Client: The target is an N-terminal domain-containing protein from Bacteroidota: MKKYDPERHRQRLSDLMAQSNKVAQLVKEGTFNTINEALIECIYKADGHNEFYSFNEWKKRGARVKKGSEAFCLWGQPIPRTVKRENGEEDEKDFFPMAYVFSNLQVVTEDTK

The starting antibody Fv is: VH: QVQLQETGGGLVQPGGSMKISCVTSGFDFGDSFMSWVRQSPGKGLEWVAEIQSEFYDGTTYYAPSVKGRFTVSRDDSQNMVYLQMNNLRAEDTGIYYCAQLSLITFALDYWGQGTTVTVSS VL: DIVLTQTPLTLPVSPGQRATISCRASQSVLSKGYNSLNWYQQKPGQPPKLLVHAASNLASGVPARFSGSGSGTDFTLTIHPVEPEDFATYYCQQNRKLPITFGGGTKLEIK

In silico complex, binder last:
Amino acid sequence: MKKYDPERHRQRLSDLMAQSNKVAQLVKEGTFNTINEALIECIYKADGHNEFYSFNEWKKRGARVKKGSEAFCLWGQPIPRTVKRENGEEDEKDFFPMAYVFSNLQVVTEDTK
Amino acid sequence: QVQLQETGGGLVQPGGSMKISCVTSGFDFGDSFMSWVRQSPGKGLEWVAEIQSEFYDGTTYYAPSVKGRFTVSRDDSQNMVYLQMNNLRAEDTGIYYCAQLSLITFALDYWGQGTTVTVSS
Amino acid sequence: DIVLTQTPLTLPVSPGQRATISCRASQSVLSKGYNSLNWYQQKPGQPPKLLVHAASNLASGVPARFSGSGSGTDFTLTIHPVEPEDFATYYCQQNRKLPITFGGGTKLEIK
Repeated sequence: MKKYDPERHRQRLSDLMAQSNKVAQLVKEGTFNTINEALIECIYKADGHNEFYSFNEWKKRGARVKKGSEAFCLWGQPIPRTVKRENGEEDEKDFFPMAYVFSNLQVVTEDTK
Repeated sequence: QVQLQETGGGLVQPGGSMKISCVTSGFDFGDSFMSWVRQSPGKGLEWVAEIQSEFYDGTTYYAPSVKGRFTVSRDDSQNMVYLQMNNLRAEDTGIYYCAQLSLITFALDYWGQGTTVTVSS
Repeated sequence: DIVLTQTPLTLPVSPGQRATISCRASQSVLSKGYNSLNWYQQKPGQPPKLLVHAASNLASGVPARFSGSGSGTDFTLTIHPVEPEDFATYYCQQNRKLPITFGGGTKLEIK
């Protein structure tokens, strides 16, 4: 896997937001349920890339991510942040970090026999 | 290279108004959340306002101490964030920083050098 | 509002020693496994600089002698060994609940 690079991470976030905007209408109209689903189905599935899982999920499935693979970006688990409404009631709003996934072409199956 | 620079500070009388600005470069401003944070010798660091990216509908939030008096806004075509401050009080005196709230760290990654606002008779 | 209380207010140490700075939150900043507690360093005449996010993750370019730990309401920033460039004021900050709040600061001073 590539060494952490702050400028590369910022570029990855910018790209993710731009790609998310391209598919946002499809989610709004109900063609896809989530931005992540639309990103996978409309943008990332290409050239044999068909399955996408995190590093740890591939490991649970008996596969290892190849050295030097560049991840695909998705939106991670929402982090709730509490805000106050005008009437003083509290409300939860979500903050979405990036999450990284790898395709079936970026992994090797480990010998688990 | 990331840069943030605040301008527009100065001396203003109580009850007055002032607009400060922050120009940015070196990052994709349109995708960023931006915050104003002020600092004074008596009160330390105090978060003032946040404006979110267009992807989050440009949503704004304010500290209780400034809500109703301050308005944060942005101009993505010029990479600028603004803070309109009305009905200023002595306790609004301080150094005003603009800062980028990162969706990666959930923290204030980059800060400007600050502009000083002094509210005094 | 979540109040962050830092101790000590002033911490005299000699270069080479260990510095330990505490931050206590009036309410838990933990939600769904995420601790929304960050640490900043500020030197005179400069803006704050991010050191640690999510309680324990070092920001890019921050030396390994800095570490953050804790969860929920009790958090610690540790510097070991302290270097001459580390004498500064340190702030904790929470982003669990608006308004975002900062601790009052801990000034790390040469002993």

Consultant: Every structure and outcome here is a computed prediction, not a measurement.

Client: Numbering each chain sequentially, is binding up, down or flat after heavy p.Phe55Tyr with light p.Leu98Gly?

Consultant: Far down, as predicted, with no reliable pose. Heavy Phe55 sits against target Ser20, while light Leu98 rests on target Arg81 and Val83 and pairs its backbone with Thr82. Glycine may lose that packing and loosen the backbone, though the two changes aren't separated.

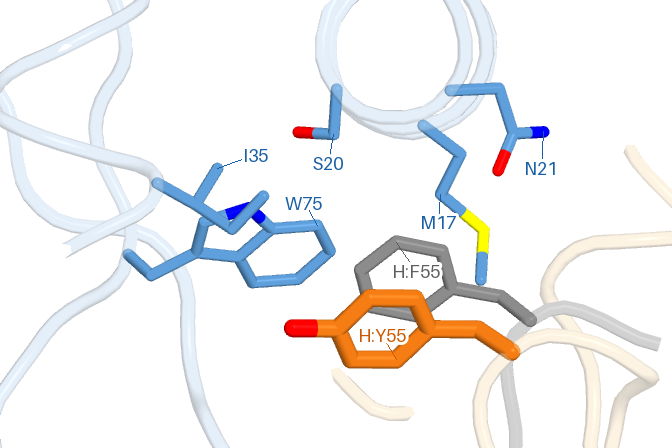
Heavy p.Phe55Tyr overlaid on the lead's pose near target Ser20, with the old side chain gray, the new orange and target residues blue. Throughout, dashed lines are the polar contacts of just the one model drawn; a bond that most other predictions lack is treated as absent in the text.

Client: Does heavy p.Asp31Glu with heavy p.Tyr110Arg bind more tightly than the current lead?

Consultant: No, about as tightly in the model. Heavy Glu31 still touches target Ser14 and Met17 but loses aspartate's hydrogen bond to Ser14. Heavy Arg110 lies against target Arg10 as tyrosine does, bringing like charges together without an evident net cost.

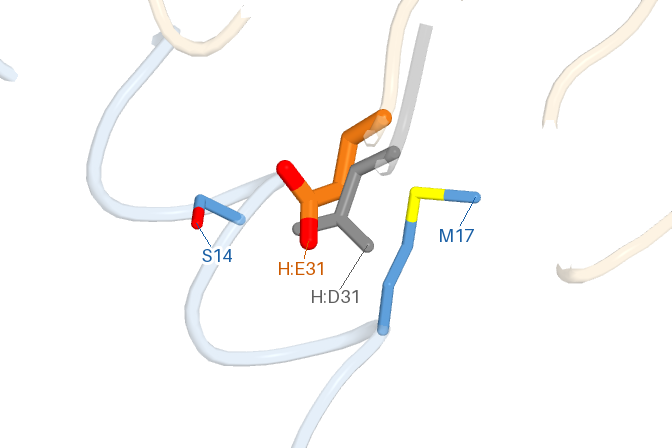
Heavy p.Asp31Glu with target Ser14 and Met17.

Client: Is heavy p.Phe33Val with heavy p.Leu103Val an improvement?

Consultant: No, it's a predicted step backward, and the pose becomes uncertain. Both original residues contact target Phe95, and heavy Leu103 also reaches target Leu13. Two valines may be too short to cover this hydrophobic patch.

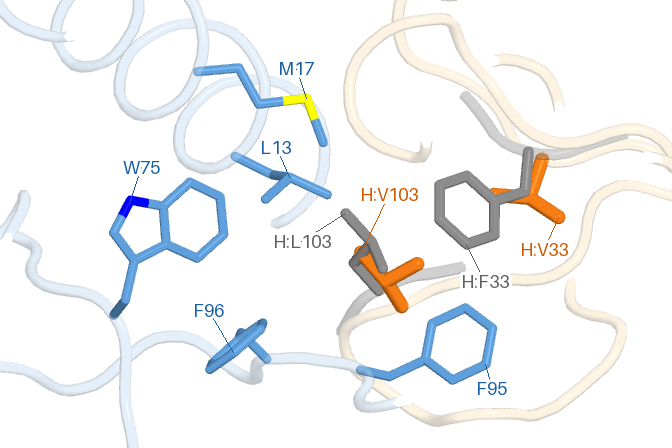
Heavy p.Leu103Val and p.Phe33Val with target Leu13 and Phe95.

Client: Does heavy p.Phe55Gly with light p.Arg96Tyr enhance binding?

Consultant: No, it sharply reduces predicted binding and leaves no dependable pose. Light Arg96 hydrogen-bonds to target Thr82 and the Pro80 backbone, and forms a salt bridge with Glu92, which tyrosine cannot. Glycine also removes the heavy-chain ring beside target Ser20, so either change could matter.

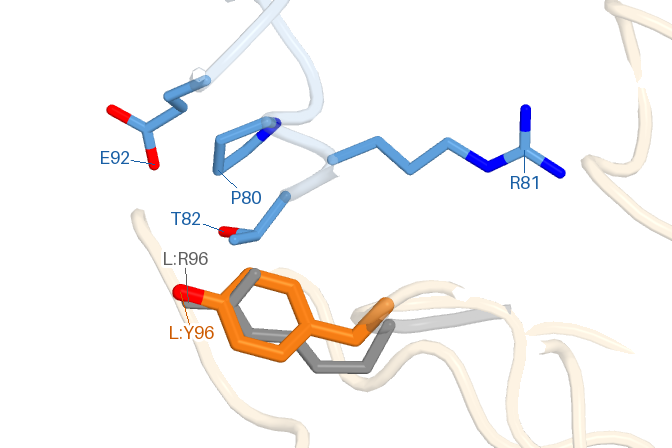
Light p.Arg96Tyr with target Pro80, Thr82 and Glu92.

Client: Give me a call on heavy p.Phe55Tyr with light p.Tyr34Phe: keep, cut or indifferent?

Consultant: Indifferent; predicted binding is flat. Heavy Tyr55 retains target Ser20 and adds Asn21 and Trp75, while light 34 stays on target Ile79 without its hydroxyl. Tyr55 being tolerated here suggests that light p.Leu98Gly harms the first mutant.

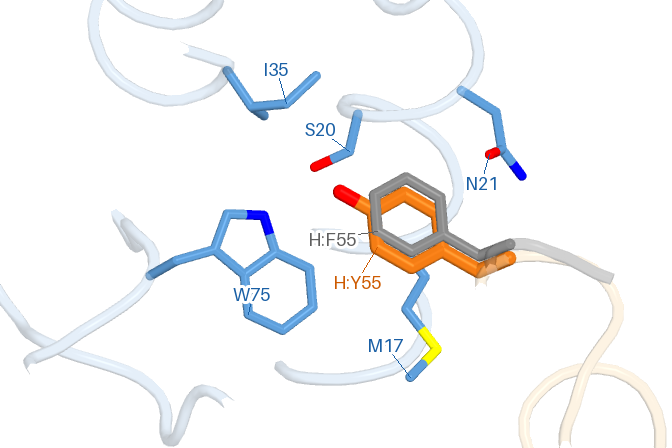
Heavy p.Phe55Tyr with target Ser20, Asn21 and Trp75.

Client: Up, down or flat after heavy p.Phe106Asp with light p.Arg96Ser?

Consultant: Far down in the prediction, with no trustworthy pose. Heavy Phe106 nestles against target Ile79, Arg81 and Phe95, a largely greasy site that probably suits aspartate poorly. Light Ser96 also gives up the charge that pairs with target Glu92.

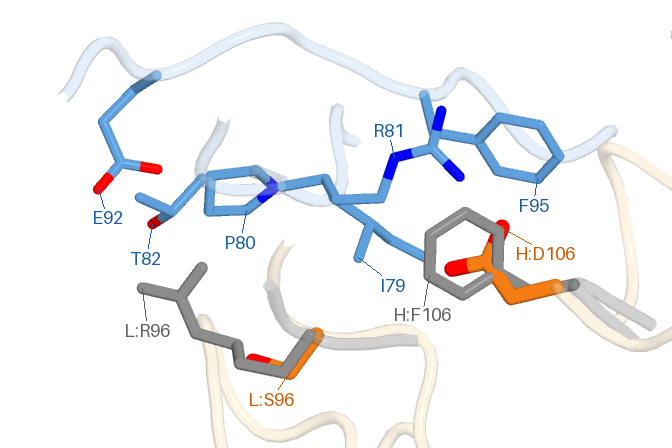
Light p.Arg96Ser and heavy p.Phe106Asp overlaid on the lead's pose near target Ile79, Arg81, Glu92 and Phe95.

Client: Does heavy p.Ile104Asp with light p.Ser31Ala bind more tightly?

Consultant: Yes, more tightly by prediction, so this becomes the current lead. In CDR-H3, Ile104 only packs against target His9, Arg10 and Met98, whereas Asp104 hydrogen-bonds to His9 and the Met98 backbone. Light 31 stays on target Pro80. Elsewhere, heavy Tyr56 meets target Phe95 and light Lys32 pairs with target Asp94, while heavy Asp28 and Asp31 release target Ser14, and Asp31 leaves Met17. The new polar bonds may help, but neither change is isolated.

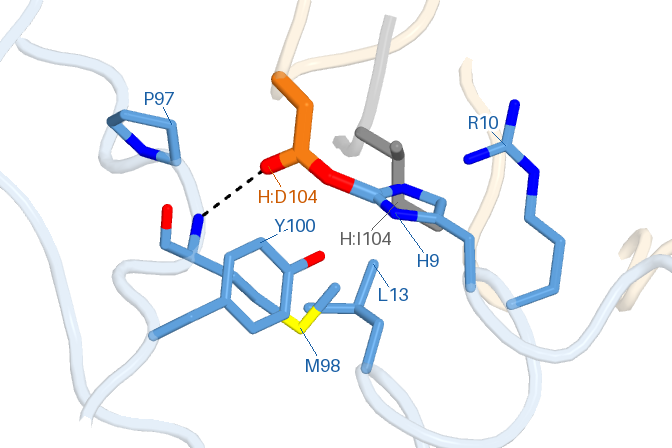
Heavy p.Ile104Asp with target His9, Arg10 and Met98.

Client: Is heavy p.Asp28Gln an improvement?

Consultant: No, it's modelled as on par. This CDR-H1 residue trades contact with target Arg10 for a hydrogen bond to Gln11, apparently an even exchange.

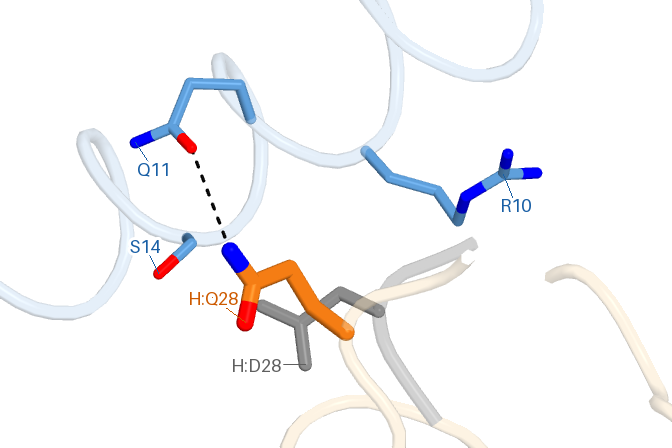
Heavy p.Asp28Gln with target Arg10 and Gln11.

Client: Does heavy p.Glu50Ser with heavy p.Phe106Met enhance binding?

Consultant: No, predicted binding drops steeply, and no pose is convincing. Serine cannot keep heavy Glu50's salt bridge to target Arg81, and methionine replaces the flat ring against target Ile79, Arg81 and Phe95. Weakening two contacts with the same arginine may be especially costly.

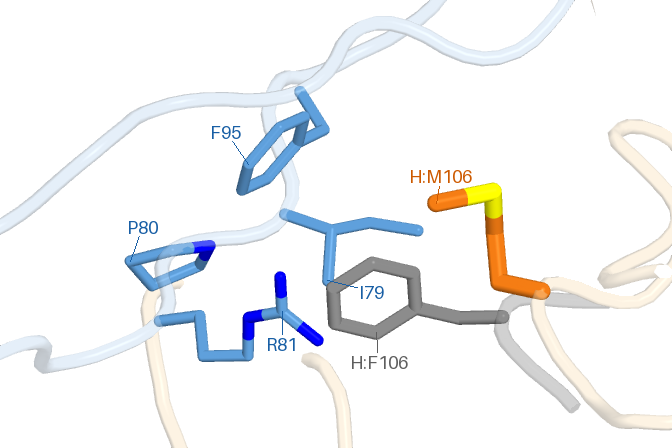
Heavy p.Phe106Met overlaid on the lead's pose near target Ile79, Arg81 and Phe95.

Client: Keep, cut or indifferent on heavy p.Ser102Arg?

Consultant: Indifferent; computed binding barely moves. Serine has no consistent target contact. Arginine reaches target Tyr4, and heavy Asp31 picks up target Leu13, but these additions seem to count for little.

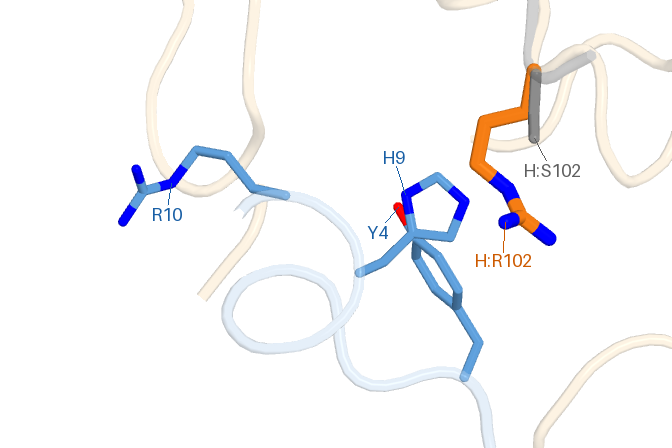
Heavy p.Ser102Arg with target Tyr4, His9 and Arg10.

Client: Up, down or flat after light p.Asn95Glu?

Consultant: Flat, the model says. A hydrogen bond to target Arg81 becomes a salt bridge, and heavy Phe55 gains target Trp75. Since heavy Glu50 already pairs with that arginine, a second acid may add little.

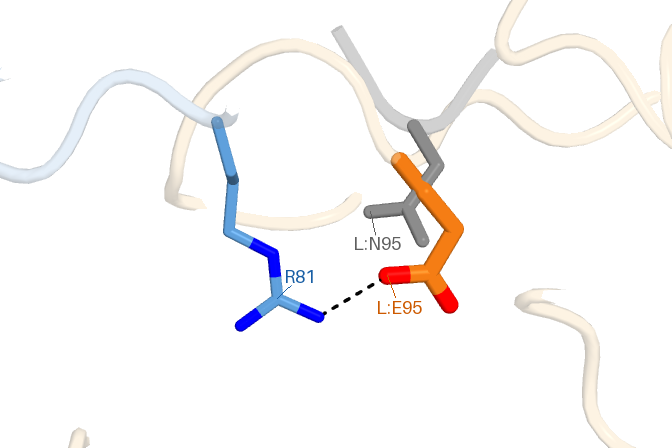
Light p.Asn95Glu with target Arg81.

Client: Does heavy p.Asp109Asn with light p.Tyr34Arg bind more tightly?

Consultant: Yes, it's predicted to, and both changes join the current lead. Heavy 109 has no stable target contact before or after, light Arg34 lies against target Ile79 as tyrosine does, and heavy Asp31 gains target Leu13. These contacts don't clearly explain the gain.

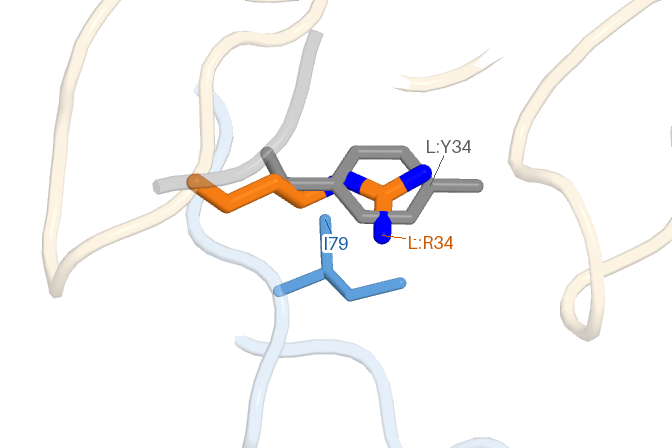
Light p.Tyr34Arg with target Ile79.

Client: Is heavy p.Asp104Leu with light p.Asn95Glu an improvement?

Consultant: No, it's a step backward in the prediction. Heavy Asp104 now only grazes target His9, Pro97 and Met98; leucine grazes just Met98. Light Glu95 again pairs with target Arg81. Heavy Glu54 replaces heavy Asp28 as target Arg10's salt-bridge partner, and heavy Gln52 meets target Phe95. Light p.Asn95Glu is neutral in the earlier lead, so leucine is the likelier cause.

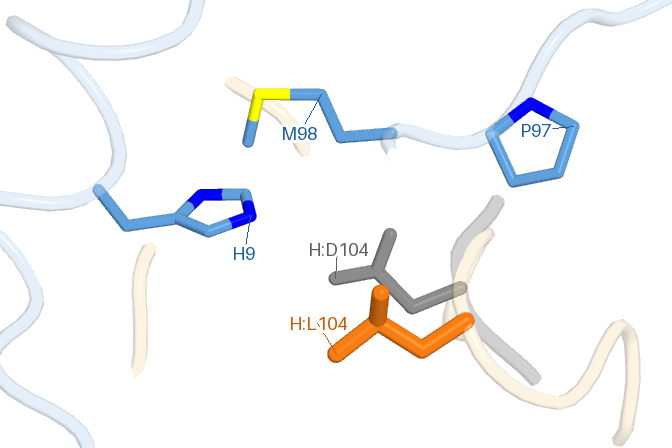
Heavy p.Asp104Leu with target His9, Pro97 and Met98.

Client: Does heavy p.Asp31Ser enhance binding?

Consultant: Yes, it enhances predicted binding and enters the current lead. Aspartate presses on target Leu13, whereas serine only brushes His9, Arg10 and Leu13, and heavy Phe55 now contacts Leu13. Removing a charge beside that leucine plausibly favors hydrophobic packing.

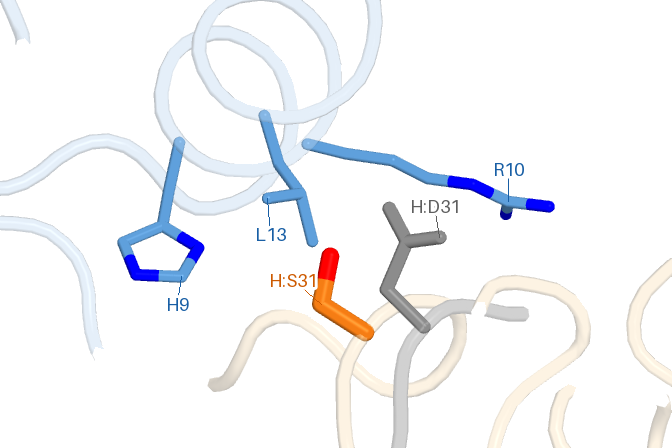
Heavy p.Asp31Ser with target His9, Arg10 and Leu13.

Client: What's your call on heavy p.Gly26Phe with heavy p.Asp104Gln?

Consultant: Indifferent; expected binding is flat. Heavy 26 skims target Tyr4 and Pro6 with or without a ring. Heavy Gln104 turns aspartate's faint contacts into packing on target Pro97 and a hydrogen bond to the Met98 backbone, suggesting that polarity may matter more than charge here.

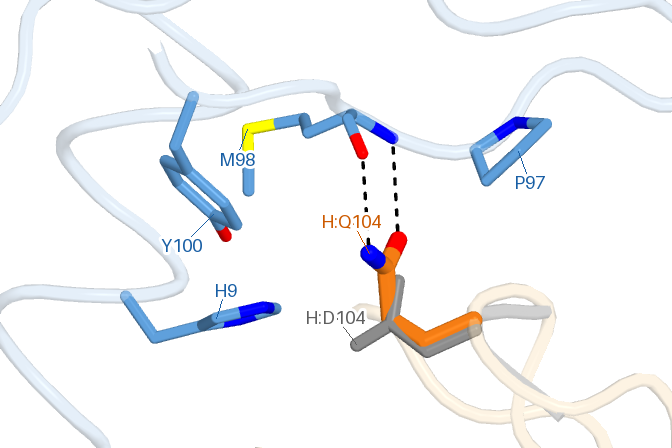
Heavy p.Asp104Gln with target Pro97 and Met98.

Client: Up, down or flat after heavy p.Gly26Tyr with heavy p.Ser31Glu?

Consultant: Down, as modelled. Heavy Tyr26 just skims target Pro6 and loses Tyr4. Heavy Glu31 makes more contact than serine, hydrogen-bonding to target His9 and touching Leu13, but it returns an acid beside that leucine. That fits serine's advantage over aspartate, although the tyrosine may contribute.

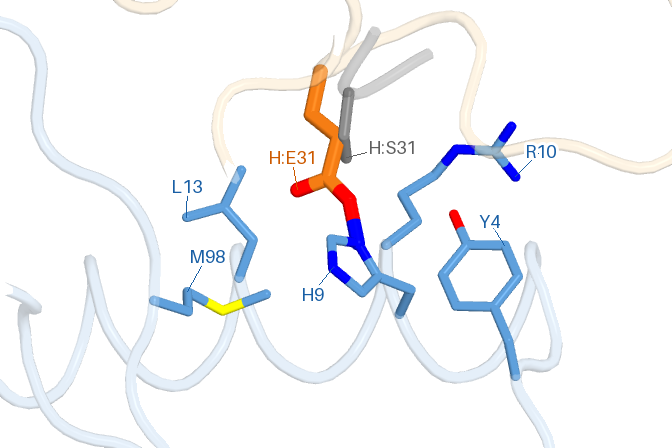
Heavy p.Ser31Glu with target His9 and Leu13.

Client: Which design comes out best overall?

Consultant: The current lead, carrying heavy p.Asp31Ser, p.Ile104Asp and p.Asp109Asn with light p.Ser31Ala and p.Tyr34Arg. It is predicted to bind far better than the start, with a confidently modelled interface.

Its sequence is: VH: QVQLQETGGGLVQPGGSMKISCVTSGFDFGSSFMSWVRQSPGKGLEWVAEIQSEFYDGTTYYAPSVKGRFTVSRDDSQNMVYLQMNNLRAEDTGIYYCAQLSLDTFALNYWGQGTTVTVSS VL: DIVLTQTPLTLPVSPGQRATISCRASQSVLAKGRNSLNWYQQKPGQPPKLLVHAASNLASGVPARFSGSGSGTDFTLTIHPVEPEDFATYYCQQNRKLPITFGGGTKLEIK

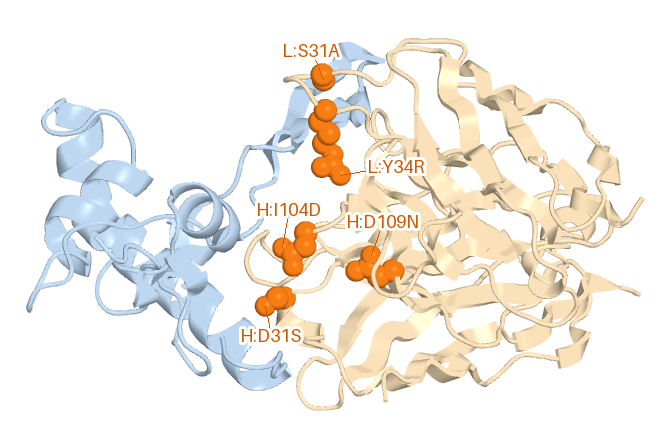
The whole final complex, with the target pale blue, the binder pale orange and side chains that differ from the start as orange spheres.

Client: So what does this target want from a binder?

Consultant: The predictions favor preserving the grip on the target strand from Ile79 to Val83 and on nearby Phe95. That means large hydrophobic residues at heavy 33, 103 and 106 around target Phe95, an acid at heavy 50 for target Arg81, arginine at light 96 for target Thr82 and Glu92, and leucine at light 98 over target Arg81 and Val83. Mutants that disturb these all fare worse, though each carries two changes, so individual contributions remain uncertain.

Toward the target's His9–Leu13 helix, the predictions favor small, neutral serine at heavy 31 and polar aspartate or glutamine at heavy 104. Light Ala31, light Arg34 and heavy Asn109 are worth retaining, though each arrives as half of a pair. Avoid shrinking the central anchors, an acid at heavy 31 and a greasy residue at heavy 104. Extra contacts at heavy 102, or a second acid for target Arg81, bring no predicted gain.